Mutating a minibinder against a MarR family regulator

The target was a MarR family transcriptional regulator from Microbacteriaceae, possibly a single domain of it.

Target sequence: MPTDEVEEFAEQMAATLAAAGFPRMAARVMMALMTAESGRATAEELSRQLGASAAAISGATRYLQSMAIIRRLSIPGTRRHRYELPDHAWYDATSSQGQLYTHLIDLAERGLSAMRPDSKTAQRTAEMADYFRFMRERLPLLLEEWKATRG

The starting minibinder had 90 residues: MKELSEEELRELIKVLFREDAGDNEEEFDEFYEDLFDFFREEFRDVPSVSWDVVDDDGNRYRIRVYFDDDGNIIIEVTNLDTGEVYVYRR

The site centered on the target's helical stretch from Ala54 to Ser66, together with Pro23 to Met25 and a strand-and-loop region bearing Arg72, Arg79 and His81. The binder met it with two helices and its first strand. Nothing was tested at the bench: all structures and effects on binding were computed. Each candidate was made from, and compared with, the best design so far.

1. With V49W, the binder's predicted hold on the target was essentially unchanged. Val49, in the binder's first strand, had rested against target Tyr63, and tryptophan reached Gly59 as well. Binder Arg18 gained a backbone hydrogen bond to target Arg79, but binder Trp51 left target Arg62, so gains and losses may have canceled. The starting design was kept.

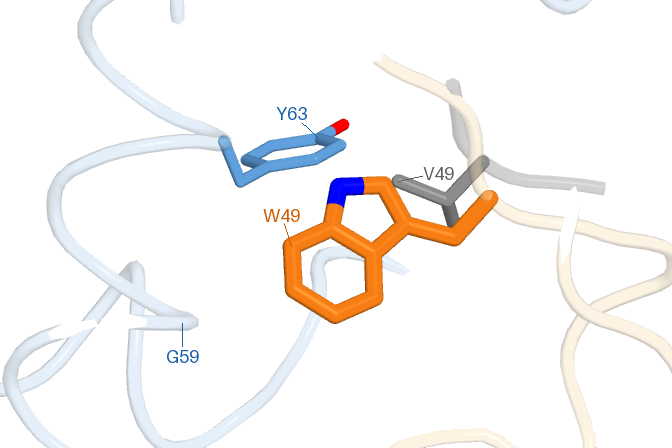
V49W beside target Gly59 and Tyr63, with the old side chain gray, the new one orange and target residues blue. These views use one predicted model apiece and draw its polar contacts as dashes; the text counts only contacts that most of the models share.

2. When D20E, F31M, D34Y and E42L were introduced, the predicted complex was far weaker, with no reliable binding geometry. Binder Asp20 had bonded to target Ser58 and Arg62, Phe31 had covered target Ala54, Ala55 and Ser58, and Glu42 had hydrogen-bonded to the target backbone at Arg24 and Met25. Binder Asp34 had been peripheral. No single mutation could be blamed, and all were dropped.

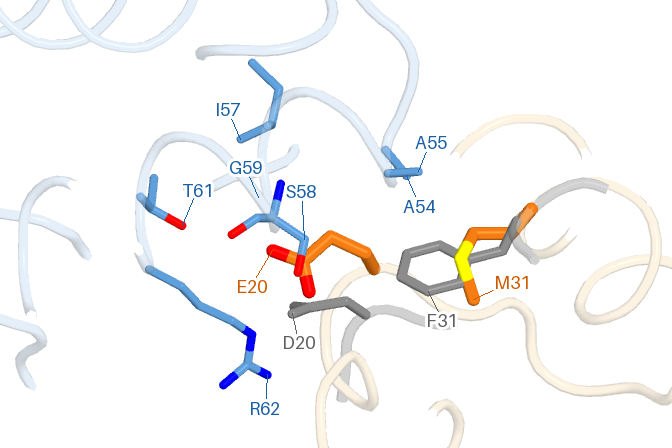
D20E and F31M near target Ala54, Ala55, Ser58 and Arg62.

3. With F17M, the binder was predicted to bind much more avidly. Phe17, in its first helix, had pressed on target Ser58 and Arg62, which methionine only grazed. Binder Val46 gained contact with target Tyr63 and binder Ser50 a backbone hydrogen bond to Ser66, while binder Leu16 and Phe43 lost contacts with target Arg62 and Pro23, respectively. A flexible chain replacing a rigid ring may have let the binder seat better. This became the best design so far.

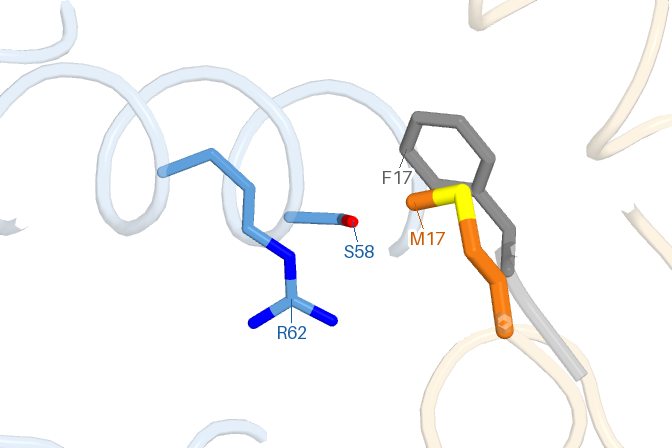
F17M beside target Ser58 and Arg62.

4. For F43L, S50T, V53W and E76K together, the computed effect on binding was favorable. Leu43, in the binder's second helix, touched target Pro23 and Tyr63, where phenylalanine had reached only Tyr63. Binder Thr50 kept the backbone bond to target Ser66, and positions 53 and 76 had no stable target contact before or after. The added nonpolar contact may have helped, but no mutation was isolated. All four were carried forward.

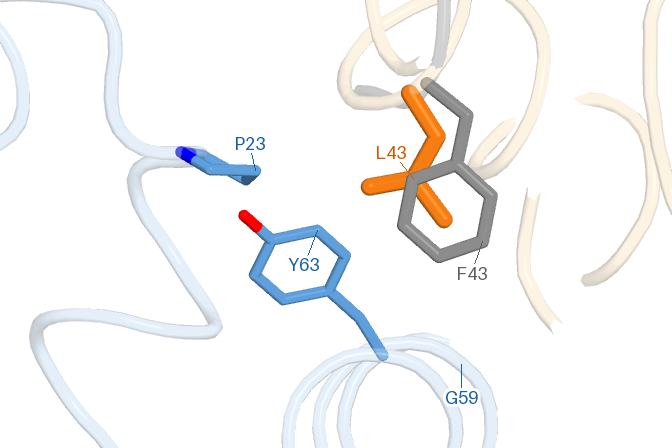
F43L with target Pro23, Gly59 and Tyr63.

5. Our calculations indicated that M17F, E19M, D34N and F38I strongly disfavored complex formation, leaving no dependable placement. The set undid the helpful methionine and removed binder Glu19's bonds to target Arg72 and His81. It also took away the Phe38 ring that lay across target Met25, Ala56, Gly59 and Ala60, a shallow surface that isoleucine might cover poorly. The causes were inseparable, and the candidate was discarded.

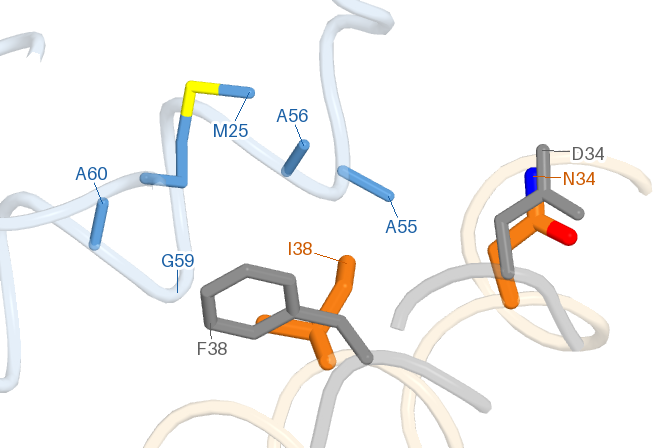
F38I and D34N near target Met25, Ala55, Ala56, Gly59 and Ala60.

6. With L16M, R18E, T50S and I73L, the modelled hold loosened. Binder Met16 made a backbone bond to target Arg62, Glu18 removed a positive charge near target Arg79, and binder Asp23 paired with that arginine. However, the binder shifted, its Glu19 lost a hydrogen bond to target His81, and position 50 lost its bond to Ser66. Position 73 stayed out of contact. The losses apparently outweighed the gains, and the set was not kept.

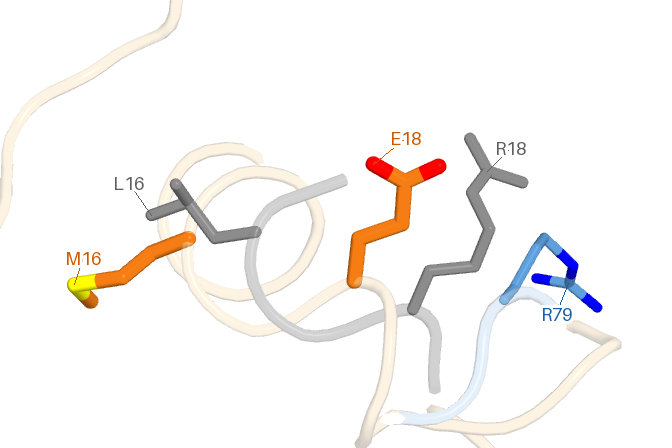
L16M and R18E, with target Arg79.

7. When M17Y, E19Y, L43F and T50S were introduced, the computed complex was much weaker and its arrangement uncertain. A ring returned to binder position 17, beside target Arg62, and tyrosine at 19 could not replace the salt bridge to target Arg72. The other two mutations reversed part of candidate 4. Any of these might have contributed, and none was retained.

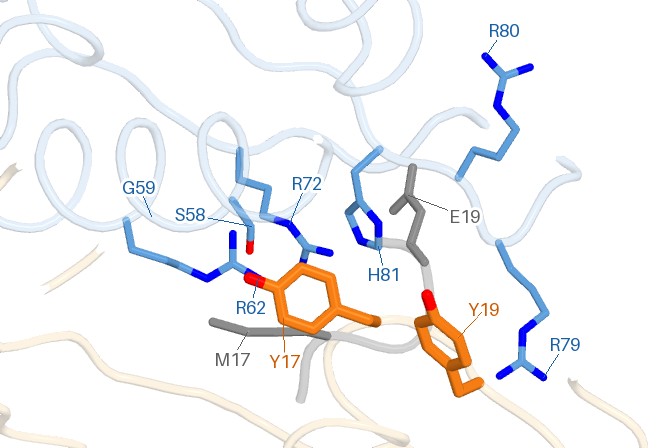
M17Y and E19Y near target Ser58, Arg62, Arg72 and His81.

8. With W51L, the binder was expected to bind far less avidly. Trp51, in its first strand, had lain against target Arg62, whereas leucine only brushed Gly59 and Tyr63. Binder Glu42 also lost its bond to the backbone of target Arg24. The broad indole probably supplied a packing surface that leucine could not match, and tryptophan stayed.

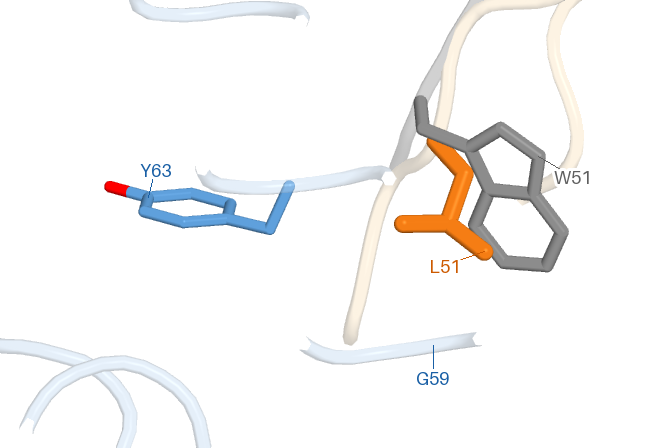
W51L near target Gly59 and Tyr63.

9. For D20S, the predicted effect on binding was strongly unfavorable, and no trustworthy complex emerged. Asp20, in the binder's first helix, had hydrogen-bonded to and nestled against target Ser58. Serine can also form hydrogen bonds, but it probably lacked the reach, or the negative charge suited to nearby target Arg62. Aspartate was retained.

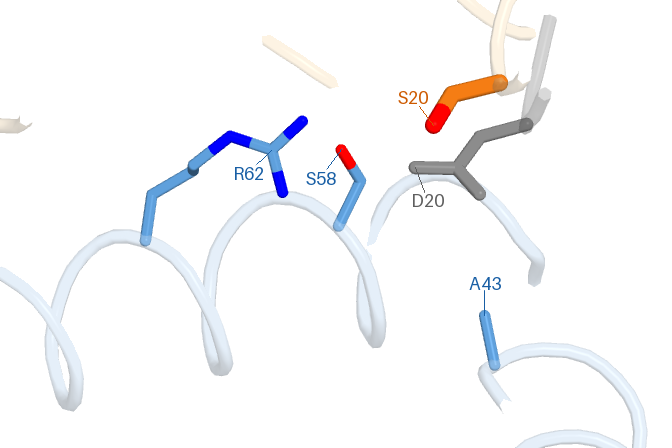
D20S near target Ala43, Ser58 and Arg62.

10. Our calculations indicated that V46Q strongly disfavored complex formation. Val46, in a binder loop, had packed against target Tyr63. With glutamine the binder moved, and the new side chain merely skimmed target Gly21 to Arg24. A compact nonpolar group seemed to suit the tyrosine ring better than a long polar one, so valine remained.

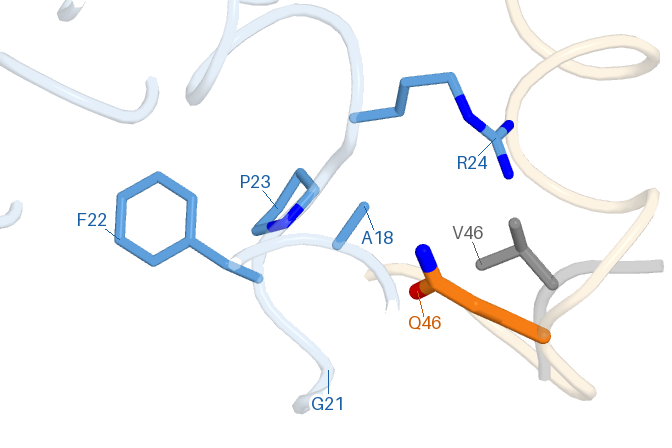
V46Q near target Gly21, Phe22, Pro23 and Arg24.

11. With L35F, the predicted hold on the target loosened. Leu35, in the binder's second helix, had lightly touched target Ala55 and Gly59. Phenylalanine added only a glancing contact with Ser58, so its bulk brought no firm packing. The contacts did not explain the decline, and leucine was kept.

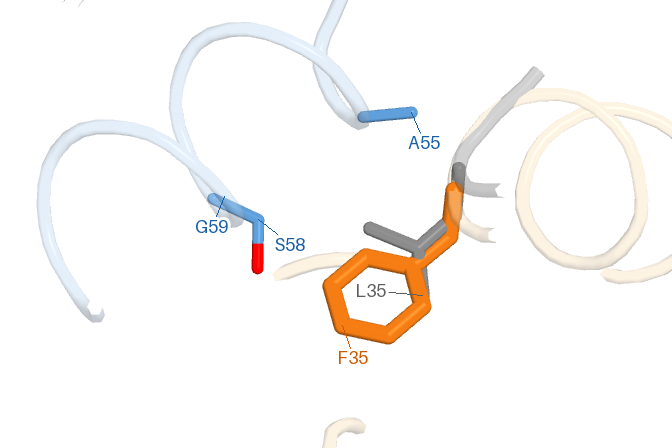
L35F beside target Ala55, Ser58 and Gly59.

12. When E42L was introduced alone, the modelled complex was far weaker. Glu42, in the binder's second helix, had hydrogen-bonded to the backbone of target Arg24 and Met25 near the start of a helix, where exposed amide groups typically welcome a carboxylate. Leucine packed against target Pro23 but could not make those bonds, and binder Glu19 also lost a bond to target His81. The mutation was dropped.

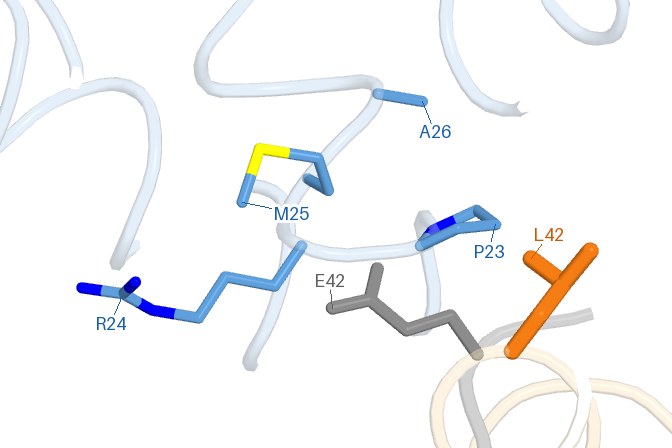
E42L beside target Pro23, Arg24, Met25 and Ala26.

13. With E19F, the binder was predicted to bind much less avidly, and it found no convincing position. Glu19, in its first helix, had formed a salt bridge with target Arg72, hydrogen-bonded to the side chain and backbone of His81, and packed against Arg80 and His81. A phenyl ring offered neither charge nor hydrogen bonding, which likely explained the loss. Glutamate stayed.

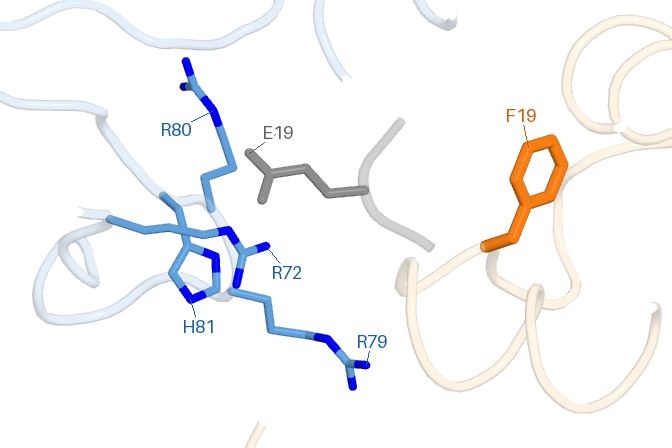
E19F near target Arg72, Arg79, Arg80 and His81.

14. For F31V, the computed effect on binding was strongly unfavorable, with no well-defined complex. Phe31, in the binder's second helix, had spread over target Ala54, Ala55 and Ser58. Such small residues leave the binder to supply the bulk, and valine was probably too short despite being nonpolar. Phenylalanine was retained.

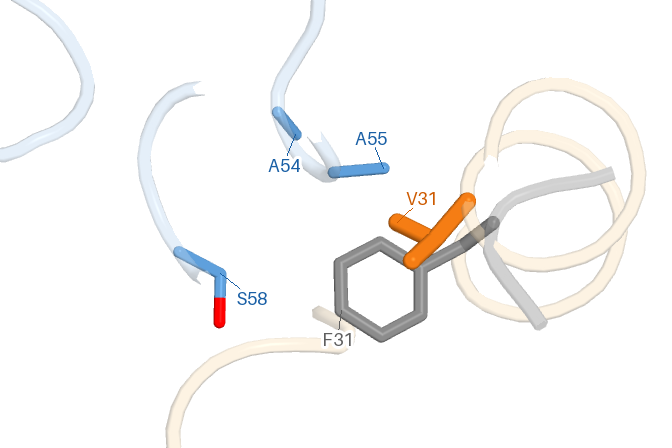
F31V with target Ala54, Ala55 and Ser58.

15. Our calculations indicated that R18Y, E19L, F31Q and E42S heavily disfavored complex formation, and no reliable geometry was found. The set removed both of the binder's anchoring glutamates and the ring over target Ala54 and Ala55, all at positions already sensitive to single mutations. Any benefit from removing binder Arg18's charge near target Arg79 could not be judged. The candidate was discarded.

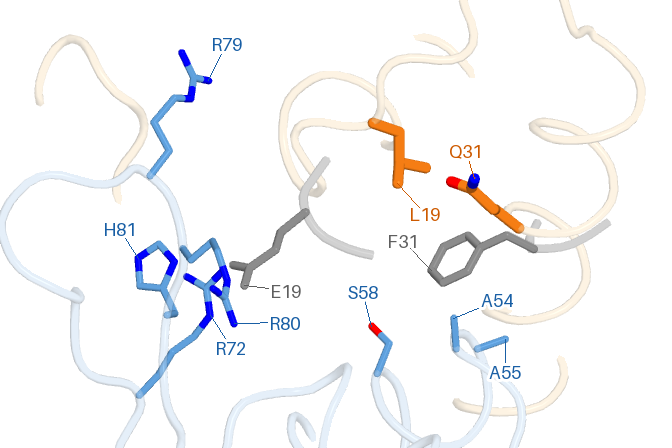
E19L and F31Q near target Ala54, Ala55, Ser58, Arg72 and His81.

16. With L9F, the binder's predicted hold tightened. Neither leucine nor phenylalanine at this position in its first helix made lasting contact with the target, so direct contacts did not explain the gain. The ring may have altered packing within the binder. This became the best design so far.

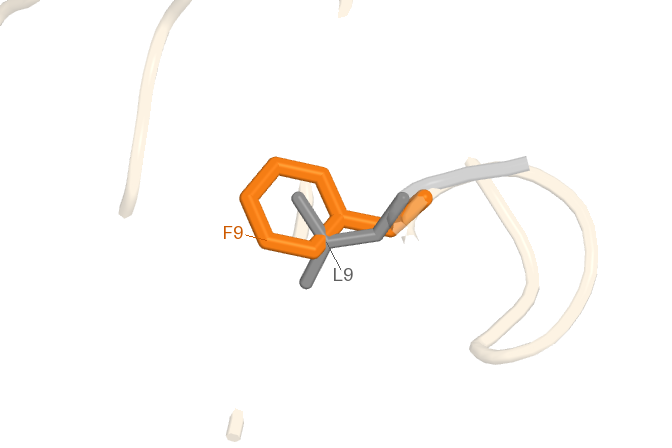
L9F, with no target residue close enough to be drawn.

17. When L16H, L35K, R44N and D45N were introduced, the predicted complex was far weaker and could not be placed reliably. Binder Leu16 had made a backbone bond to target Arg62, and Leu35 had packed on target Ala55, a poor partner for lysine's charge. Near target Arg24, the asparagines removed both the like charge of binder Arg44 and the salt bridge from Asp45. The effects could not be separated, and none was kept.

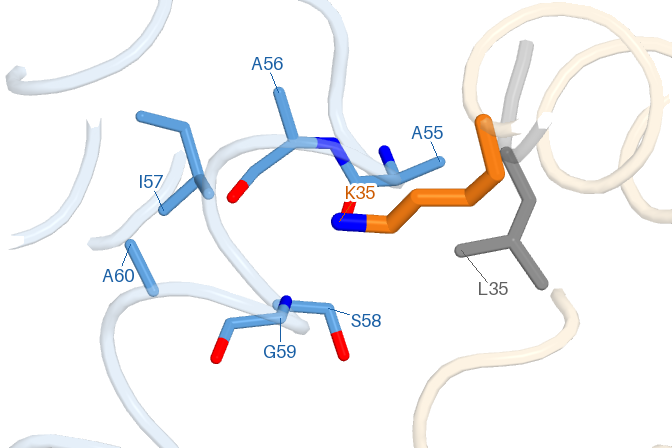
L35K near target Ala55, Ala56, Ser58 and Gly59.

18. With D34K, the binder was expected to bind far less avidly, and its position became uncertain. Asp34, in its second helix, had sat against target Ser53, just before a helix begins. Lysine was longer and brought positive charge toward an arginine-rich site, and either property may have hurt. Aspartate remained.

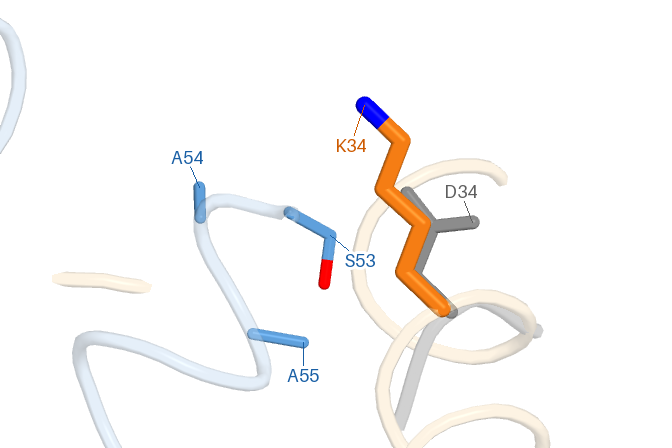
D34K near target Ser53, Ala54 and Ala55.

The best design overall was candidate 16, carrying L9F, F17M, F43L, S50T, V53W and E76K. It was predicted to bind far better than the start, with a confidently modelled interface.

Final sequence: MKELSEEEFRELIKVLMREDAGDNEEEFDEFYEDLFDFFREELRDVPSVTWDWVDDDGNRYRIRVYFDDDGNIIIKVTNLDTGEVYVYRR

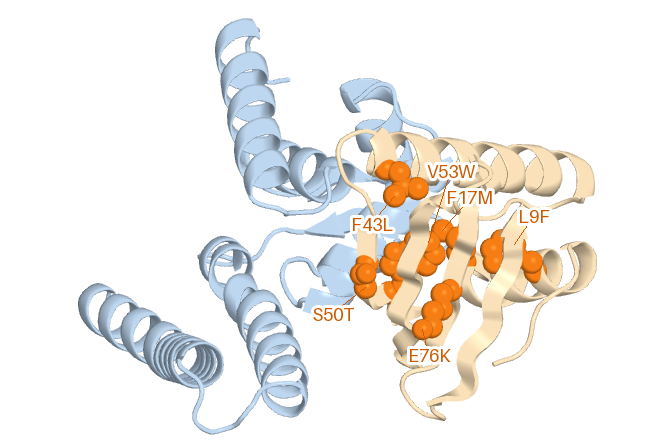
The final complex, with the target pale blue, the binder pale orange and side chains that differ from the start as orange spheres.

In the final model, the binder's first strand sat differently. Its Trp51 lay on target Pro23 and Tyr63, and Trp53, without stable contact when introduced, packed against target Gly59, Arg62 and Tyr63. Binder Asp52 and Val54 made backbone bonds to target Ser66 and Arg62, respectively.

Overall, the predictions favored acidic binder residues around broad nonpolar contacts. The key acids were Glu19 for target Arg72 and His81, Asp20 for Ser58 and Arg62, Glu42 for the Arg24 and Met25 backbone, and Asp34 beside Ser53. Binder Asp23, Asp45 and Asp56 added salt bridges to target arginines, though none was tested alone. Large rings were preferred at binder positions 31 and 51, and Phe38 covered the target's Met25, Ala56 and Gly59 patch but was changed only within a group. The models also preferred flexible methionine at 17, leucine at 35, valine at 46 and, away from the interface, phenylalanine at 9. They argued against removing the anchoring carboxylates, shrinking the rings at 31 and 51, putting rings at 17 or 35, or placing lysine at 34.